The binder covers a patch of a bacterial YCII-related domain-containing protein where an exposed loop, a strand and the face of a helix lie close together. The patch offers backbone groups for hydrogen bonding, nonpolar surfaces for packing and a scattering of charges. The binder is an antibody Fv, with its heavy chain (HC) mainly over the helix and strand and its light chain (LC) mainly over the loop.

Target sequence: MAKTLFAVLNTRGPNWDDSKPMEEQVDWRAHADFMNGLAAEGFVLLGGPFKGTRDVLLVVRAEDRQEVEARLSPDCWVVKGLLRNLRIEPWELRLGSLDP

Starting design: VH: QVQLQQSGAELVRAGSSVKMSCKASGYPFLLFPMNWVKQRPGQGLEWIGYIIPYYGDTSYNEKFKGKTTLTVDRSSSTAYMQLRSLTSEDAAVYFCARDPPYSTYFRGENGDSWGQGTTLTVSS VL: DIQMTQTTSSLSASLGDRVTISCRASQDIYDFLNWYQQKPDGTVKLLIYYADDLASGVPSRFSGSGSGTDYSLTISNLEHEDIATYFCQQVRKGKRTFGGGTKLEIK

Co-folded model of the target and the binder:
Amino acid sequence: MAKTLFAVLNTRGPNWDDSKPMEEQVDWRAHADFMNGLAAEGFVLLGGPFKGTRDVLLVVRAEDRQEVEARLSPDCWVVKGLLRNLRIEPWELRLGSLDP
Amino acid sequence: QVQLQQSGAELVRAGSSVKMSCKASGYPFLLFPMNWVKQRPGQGLEWIGYIIPYYGDTSYNEKFKGKTTLTVDRSSSTAYMQLRSLTSEDAAVYFCARDPPYSTYFRGENGDSWGQGTTLTVSS
Amino acid sequence: DIQMTQTTSSLSASLGDRVTISCRASQDIYDFLNWYQQKPDGTVKLLIYYADDLASGVPSRFSGSGSGTDYSLTISNLEHEDIATYFCQQVRKGKRTFGGGTKLEIK
């Protein structure tokens, strides 16, 4: 049994307020605390927006796609429609390192 | 499979209140907004509001603020809508409807995402 | 508030036809547009979400298109079971708004 890497592509959902920056969206702190918790556990390894777009990339470590879905789906921003998931893909690291 | 089962028809006196229910099964009830929709005879669909069961947060159509209260019972996966101060204008069919799956996190669901409707008749 | 307009309130067509039902938003809704079908018996189901994503179990002869403020539902190869009223709905900013509906009848 081995954990592997997944790339997760998210974008803005229907309830995103385009007149406000990320930190002013509904429940920003709750979302940030959720994601920081997943990062502290070593589940979320990398995360950030594509500059100038509506899209966000996460790189996560999990046993399978079902674990990725289960860990990310309770995010208040997902449930409240500020984010929507577009893709979850197994990701093979061929170059570089995720060790600090 | 997704299934939304609404409570039966109601006949209620003008000026009073009514509370109707929508029992959900076949999907993660806590993680999808539950909408309520009004339809008067021969009329179109009118959105009343939604509630997010996990957080209890609501959003209402301004027209229905003060008229309606949306609640949930998380343990029974049941959503409720209360209408108060009933008038003849409230006589309608009321639907509950789960939001579409905007995220790929929840895939492969089957069944009805709308309840069958609850008919409300208001007597004077 | 975002308003949704379906200018055609009723439409007649023949079996096998291709029909297009239009919906216009009062401002950009960024493709957050759903289409619903209400059968004569009153039952409602989702056909299309996010402008062009086909809901589970919906026949491929239904399709959605459009962007910005202008959206369309197309029904190819019209069948008798398609007799219904069709509603668009916007879902932006924690609000929902239905269009007035378009009733489809078969000649």

Residues are numbered sequentially along each chain, not by an antibody convention. Every structure and binding outcome here is a computer prediction, with nothing measured at the bench.

## Design 1: LC 32 and 50

What happens when two rings give way to smaller side chains, LC Phe32 to Leu in CDR-L1 and LC Tyr50 to Ala in CDR-L2? The design comes out ahead of the start in the prediction, and both mutations are kept.

Phe32 lies against target Gly13, Pro14 and Arg84, whereas leucine holds only Pro14. Ala50 loses the tyrosine's hydrogen bond to target Arg84 and hardly reaches it. However, HC Tyr50, Tyr102 and Ser103 gain packing against target Asn15, Arg84 and Asn85, respectively, which may outweigh those losses. Neither mutation can take the credit alone.

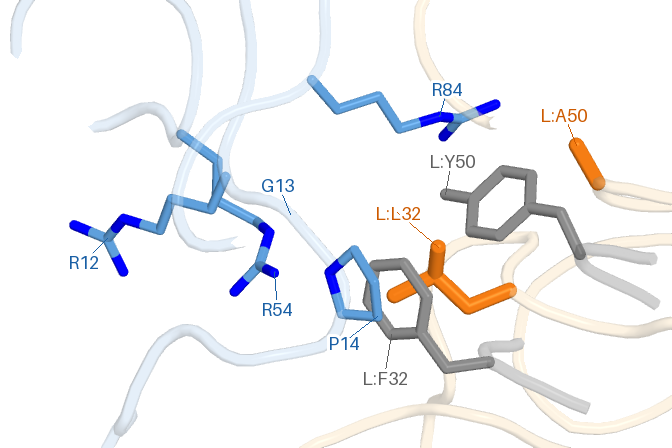
LC Phe32 to Leu and Tyr50 to Ala near target Pro14 and Arg84, with old side chains gray, new ones orange and target residues blue. In every panel, a dashed line is a polar contact in that particular model; some don't hold up in repeat predictions, and the text doesn't count them.

## Design 2: LC 32

What about LC Leu32 to Tyr? This is a predicted gain, and it becomes the best design so far.

The ring extends the contact from target Pro14 to Gly13 and Arg84, and the tyrosine hydrogen bonds to the backbone of target Arg12. LC Asp53 also gains a salt bridge to target Arg84. A flat ring with a polar tip seems well suited to this loop.

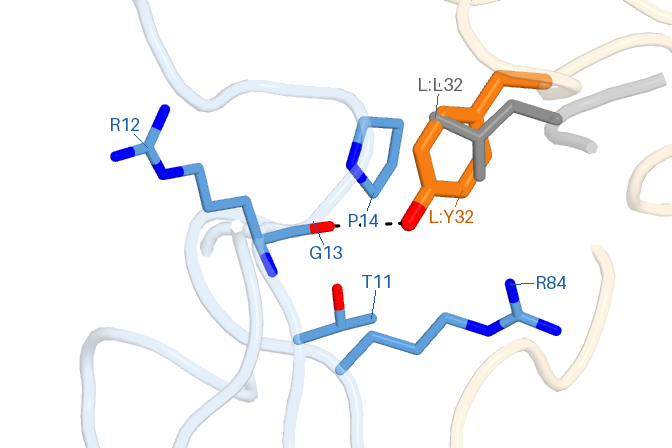
LC Leu32 to Tyr beside target Arg12, Gly13, Pro14 and Arg84.

## Design 3: LC 32

Does removing the hydroxyl, LC Tyr32 to Phe, make a difference? The design is predicted to bind more weakly, so tyrosine stays.

Phenylalanine still covers target Gly13 and Pro14, but loses the bond to Arg12 and the packing on Arg84. The hydroxyl probably helps position the ring as well as supplying a hydrogen bond.

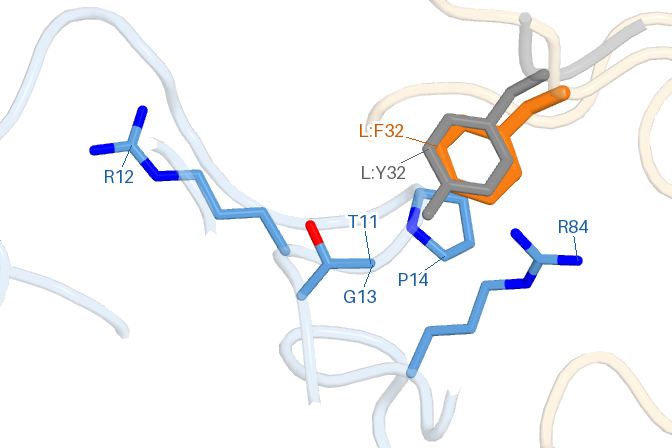
LC Tyr32 to Phe beside target Arg12, Gly13, Pro14 and Arg84.

## Design 4: LC 30 and 50

How does LC Tyr30 to Asp in CDR-L1 fare alongside LC Ala50 to Tyr? The pair brings a large predicted loss and is dropped.

Position 30 trades packing on target Asp18 and Arg54 for a salt bridge to Arg54, and the restored Tyr50 rests on target Arg84. Meanwhile HC Ser103 and Thr104 lose packing along the target strand. The new contacts may not repay the lost ones, though either mutation could be responsible.

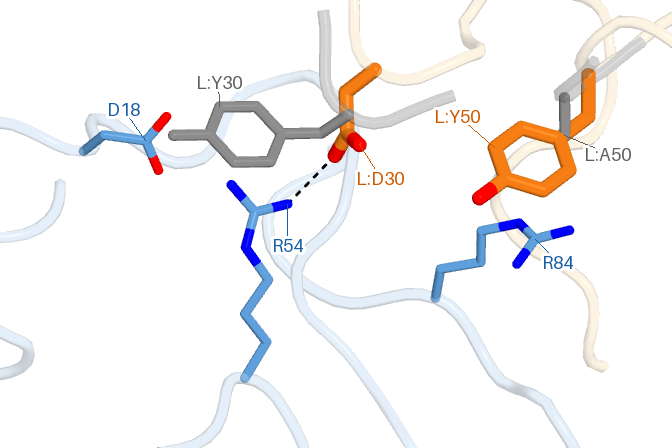
LC Tyr30 to Asp and Ala50 to Tyr with target Asp18, Arg54 and Arg84.

## Design 5: LC 92

What if CDR-L3 gives up a charge through LC Arg92 to Met? It comes out behind in the prediction, and arginine remains.

Arginine forms a salt bridge with target Asp18 and hydrogen bonds to the backbone of Pro14 and Trp16. Methionine only grazes Pro14 and Asp18. Those polar contacts appear to be worth more than relief from the like charge of nearby target Arg54.

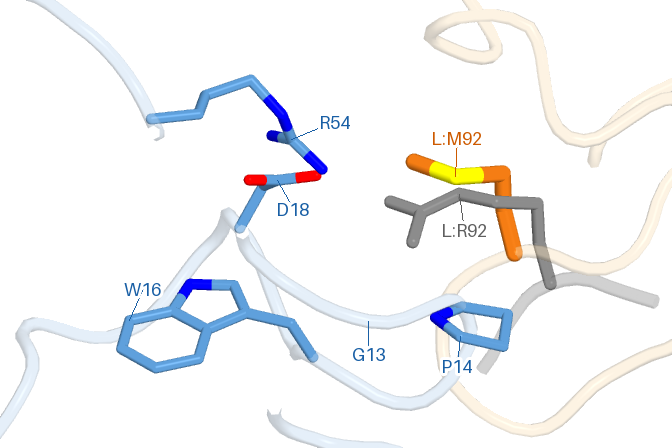
LC Arg92 to Met among target Pro14, Trp16, Asp18 and Arg54.

## Design 6: LC 30

What follows from removing a side chain entirely, LC Tyr30 to Gly? The result is a predicted loss, so Tyr30 is retained.

Glycine makes no lasting contact where the ring lay against target Asp18 and Arg54. This suggests that the packing is useful, although glycine may also loosen the binder's loop.

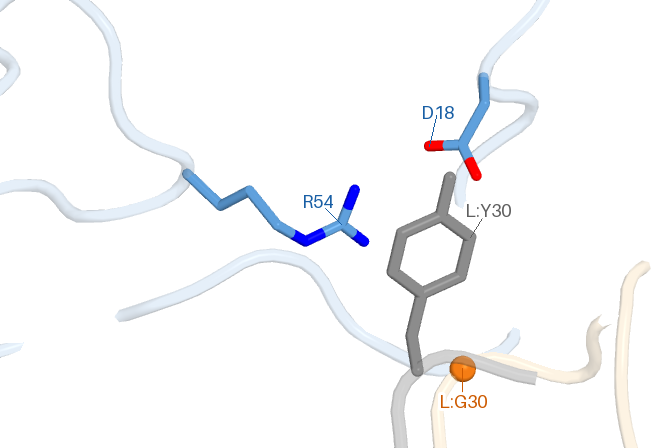
LC Tyr30 to Gly opposite target Asp18 and Arg54.

## Design 7: HC 102

How does CDR-H3 respond to HC Tyr102 to His? The design falls far behind in the prediction and is set aside.

Tyrosine packs against target Pro14 and Arg84, and its backbone hydrogen bonds to Arg84. A smaller, more polar ring may fill that space poorly, but the variant cannot be placed reliably on the target, so its contacts are unknown.

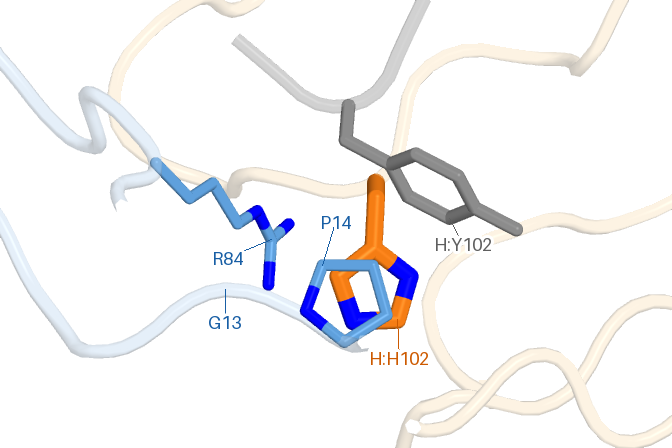
HC Tyr102 to His, laid onto the earlier design's pose, near target Gly13, Pro14 and Arg84.

## Design 8: LC 92 and 93

Where do LC Arg92 to Trp and LC Lys93 to His leave us? Binding is predicted to be much weaker, and neither is kept.

Tryptophan lies against target Pro14, Asp18 and Arg54 but lacks arginine's salt bridge and hydrogen bonds. His93 keeps the backbone bond to target Pro14 and exchanges a salt bridge with Asp17 for a bond to the Asp18 backbone. Given design 5, losing Arg92 plausibly contributes.

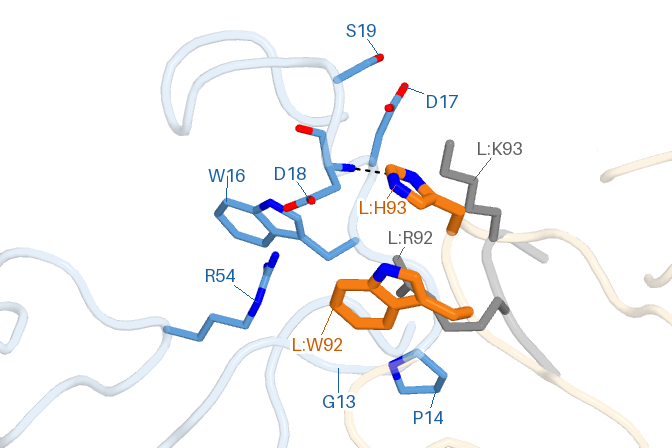
LC Arg92 to Trp and Lys93 to His near target Pro14, Asp17, Asp18 and Arg54.

## Design 9: HC 105 and LC 92

What would you expect from HC Tyr105 to Asn in CDR-H3, together with LC Arg92 to Met? The predicted loss is large, and both are discarded.

Tyr105 spans Glu69, Leu72, Ser73 and Val78 on the target's helical face and Asn85 and Ile88 on its strand. Asparagine is probably too small and polar to do the same. No dependable binding arrangement emerges, however, and Met92 is already unfavorable alone.

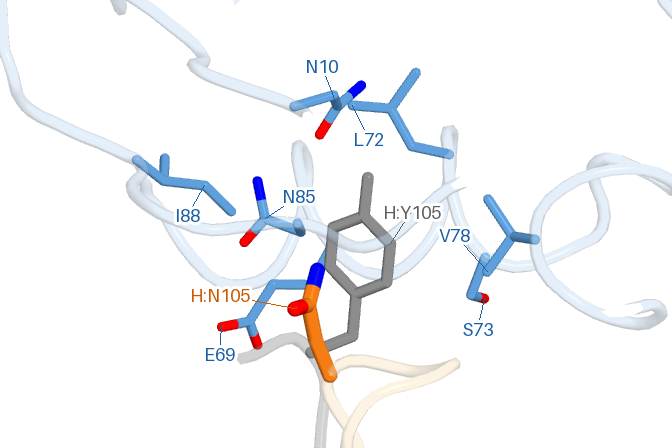
HC Tyr105 to Asn among target Leu72, Val78, Asn85 and Ile88.

## Design 10: HC 103 and 106

And HC Ser103 to Tyr with HC Phe106 to Pro, both in CDR-H3? This pair comes out far behind in the prediction and goes no further.

Tyr103 reaches target Pro14, Gly81 and Arg84 but gives up serine's hydrogen bond to the Asn85 backbone. Pro106 loses the packing on target Ser73 and only brushes Glu69. Either loss could matter, as could proline's restriction of the loop backbone.

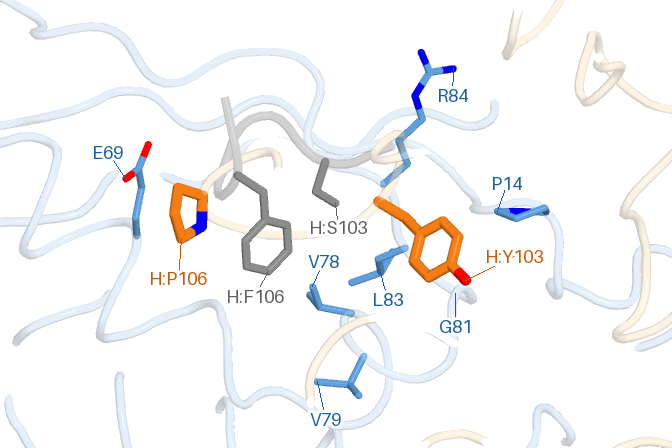
HC Ser103 to Tyr and Phe106 to Pro with target Pro14, Glu69, Gly81 and Arg84.

## Design 11: HC 102, 104 and 107, LC 30

What comes of combining HC Tyr102 to Phe, HC Thr104 to Val, HC Arg107 to Pro and LC Tyr30 to Phe? The design is predicted to bind more weakly, leaving the best design so far unchanged.

Both phenylalanines preserve the tyrosines' contacts. Val104 keeps the backbone pairing with target Asn85 but, lacking a hydroxyl, loses threonine's other hydrogen bonds to Arg65 and Asn85. Pro107 removes a like charge near target Arg65 and makes no stable contact. The missing bonds or a stiffer CDR-H3 could explain the result.

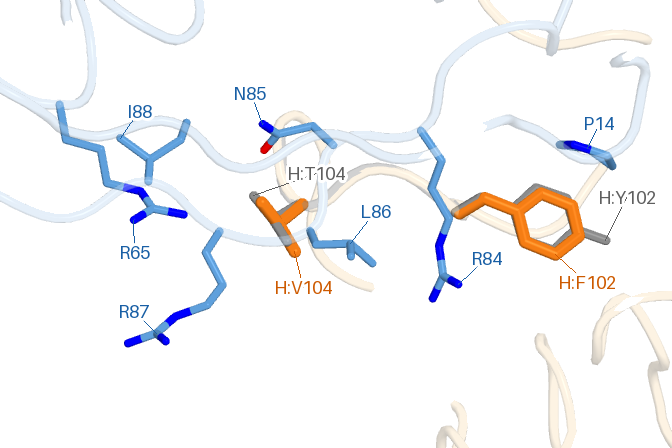
HC Thr104 to Val and Tyr102 to Phe near target Pro14, Arg65, Arg84 and Asn85.

## Design 12: LC 92

How does LC Arg92 to Phe do on its own? It gives a large predicted loss, and arginine stays.

The ring touches target Asp18 but cannot pair with its charge or donate hydrogen bonds to the loop. As with methionine and tryptophan, nonpolar bulk seems a poor substitute here.

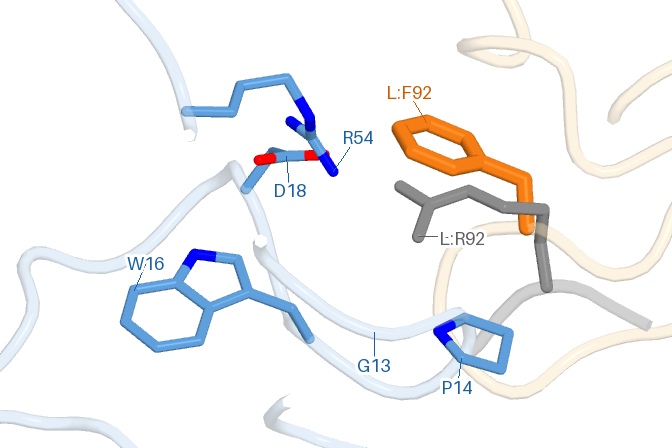
LC Arg92 to Phe beside target Pro14, Trp16 and Asp18.

## Design 13: LC 94

What happens when CDR-L3 gains a side chain through LC Gly94 to Gln? The prediction puts this design far behind, so glycine is kept.

The glycine backbone hydrogen bonds to target Asn15. Glutamine may crowd that approach or disfavor a backbone shape open to glycine, but the variant's placement is too uncertain to tell.

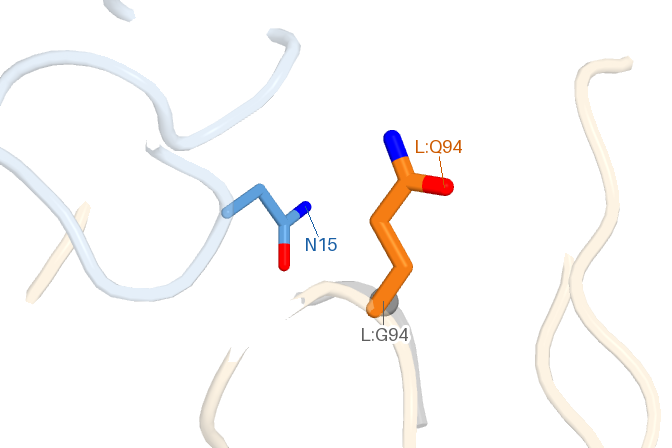
LC Gly94 to Gln next to target Asn15.

## Design 14: LC 93

And next door, LC Lys93 to Gly? This design is predicted to bind more tightly and becomes the best design so far.

The packing and salt bridge with target Asp17 go, while the backbone bond to Pro14 survives. LC Val91, HC Tyr50 and HC Asp57 gain packing on target Pro14, Asn15 and Lys80, respectively, so glycine may let the binder settle differently. LC Arg92 loses its bonds to the target backbone and its closeness to Arg54, yet keeps the Asp18 salt bridge, which may be its more important role.

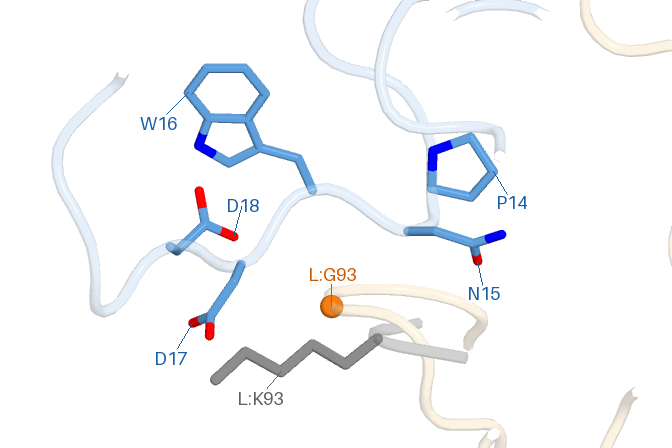
LC Lys93 to Gly along target Pro14, Asn15 and Asp17.

## Design 15: HC 33 and 107, LC 91 and 93

What do HC Pro33 to Tyr in CDR-H1, HC Arg107 to Tyr, LC Val91 to Trp and LC Gly93 to Lys do together? They produce a large predicted loss, and none is carried forward.

Beforehand, Pro33 skims target Asn15, Arg107 sits near Arg65, and Val91 and Gly93 meet Pro14. Afterward there is no trustworthy structure of the complex to inspect. The added rings may crowd the interface, and Lys93 reverses the previous gain.

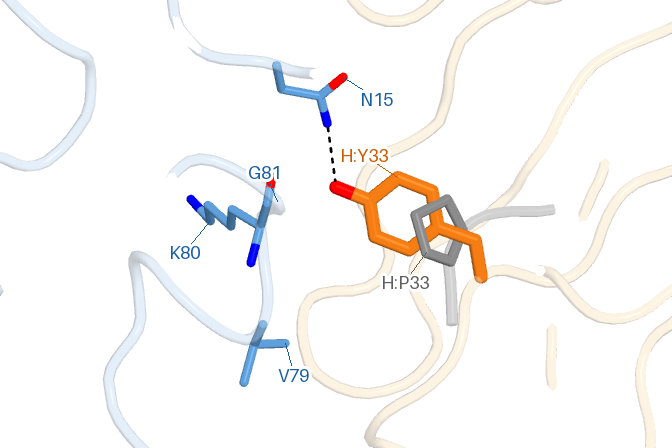
HC Pro33 to Tyr near target Asn15, Val79 and Lys80.

## Design 16: HC 33, 103 and 112, LC 55

How about HC Pro33 to Ala, HC Ser103 to Asn, HC Asp112 to Asn and LC Ala55 to Tyr? The set comes out ahead in the prediction, and all four are kept.

Asn103 preserves the hydrogen bond to the target Asn85 backbone while its packing shifts from Asn85 to Arg84. Ala33 loses proline's faint touch on target Asn15. Neither position 112 in CDR-H3 nor 55 in CDR-L2 holds a target contact before or after, so the contacts do not settle which mutation helps.

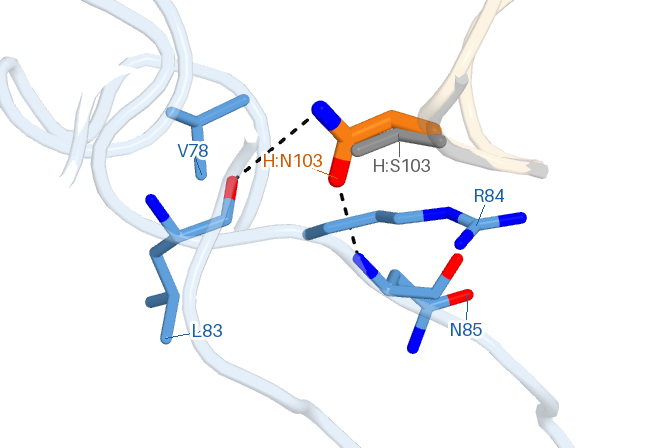
HC Ser103 to Asn beside target Arg84 and Asn85.

## Design 17: HC 52

What does a positive charge do in CDR-H2, with HC Ile52 to Arg? The design is predicted to bind much more weakly, and isoleucine remains.

Isoleucine rests on target Val79 and Lys80. Arginine still touches Lys80 and bonds to its backbone, but leaves Val79, while HC Tyr50 loses its hold on target Asn15. A long, positive side chain beside a lysine probably disturbs a site better suited to compact nonpolar packing.

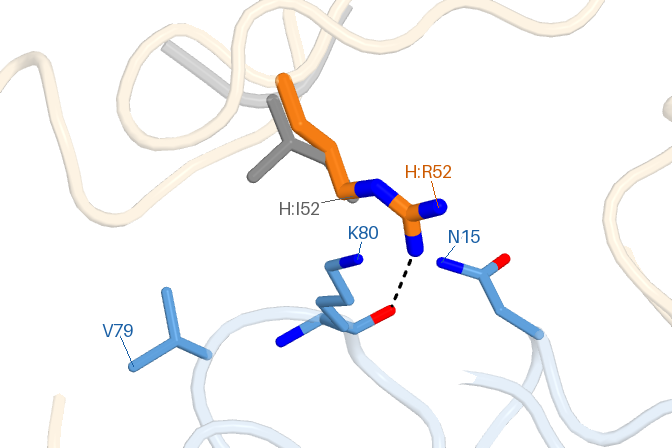
HC Ile52 to Arg with target Asn15, Val79 and Lys80.

## What this target wants

The overall best is design 16, which is predicted to bind far more tightly than the start and has a confidently modelled interface. It carries HC Ala33, Asn103 and Asn112 with LC Tyr32, Ala50, Tyr55 and Gly93.

Final design: VH: QVQLQQSGAELVRAGSSVKMSCKASGYPFLLFAMNWVKQRPGQGLEWIGYIIPYYGDTSYNEKFKGKTTLTVDRSSSTAYMQLRSLTSEDAAVYFCARDPPYNTYFRGENGNSWGQGTTLTVSS VL: DIQMTQTTSSLSASLGDRVTISCRASQDIYDYLNWYQQKPDGTVKLLIYAADDLYSGVPSRFSGSGSGTDYSLTISNLEHEDIATYFCQQVRGGKRTFGGGTKLEIK

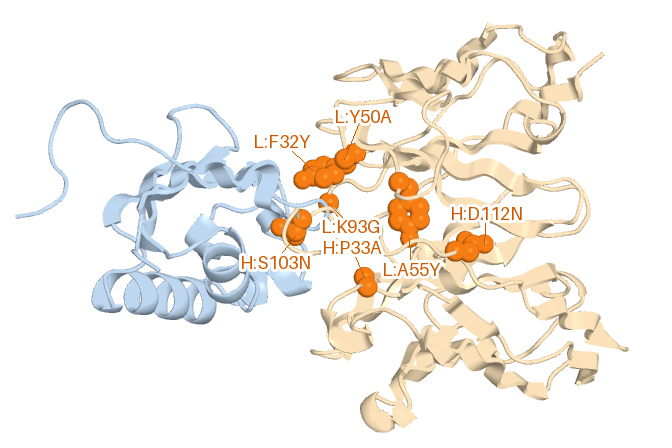
The whole final complex, with the target pale blue, the binder pale orange and side chains that differ from the start as orange spheres.

Around target Pro14 and Arg84, the predictions favor aromatic rings at HC 102 and LC 32, with tyrosine at LC 32 to reach the Arg12 backbone. Along the target loop they favor LC Arg92 paired with Asp18, a ring at LC 30 against Arg54, and glycines at LC 93 and 94, where the backbone does the bonding.

At the target strand, the favored designs have small polar residues at HC 103 and 104 that hydrogen bond to Asn85, with HC Tyr105 bridging to the helix, though these positions change only in combination with others. At target Val79 and Lys80, the predictions prefer nonpolar HC Ile52 to arginine.

They disfavor hydrophobic replacements for LC Arg92, histidine at HC 102 and glutamine at LC 94. Above all, they favor keeping rings against the target and polar groups with their partners, since an added contact often comes with a predicted loss when it displaces an existing one.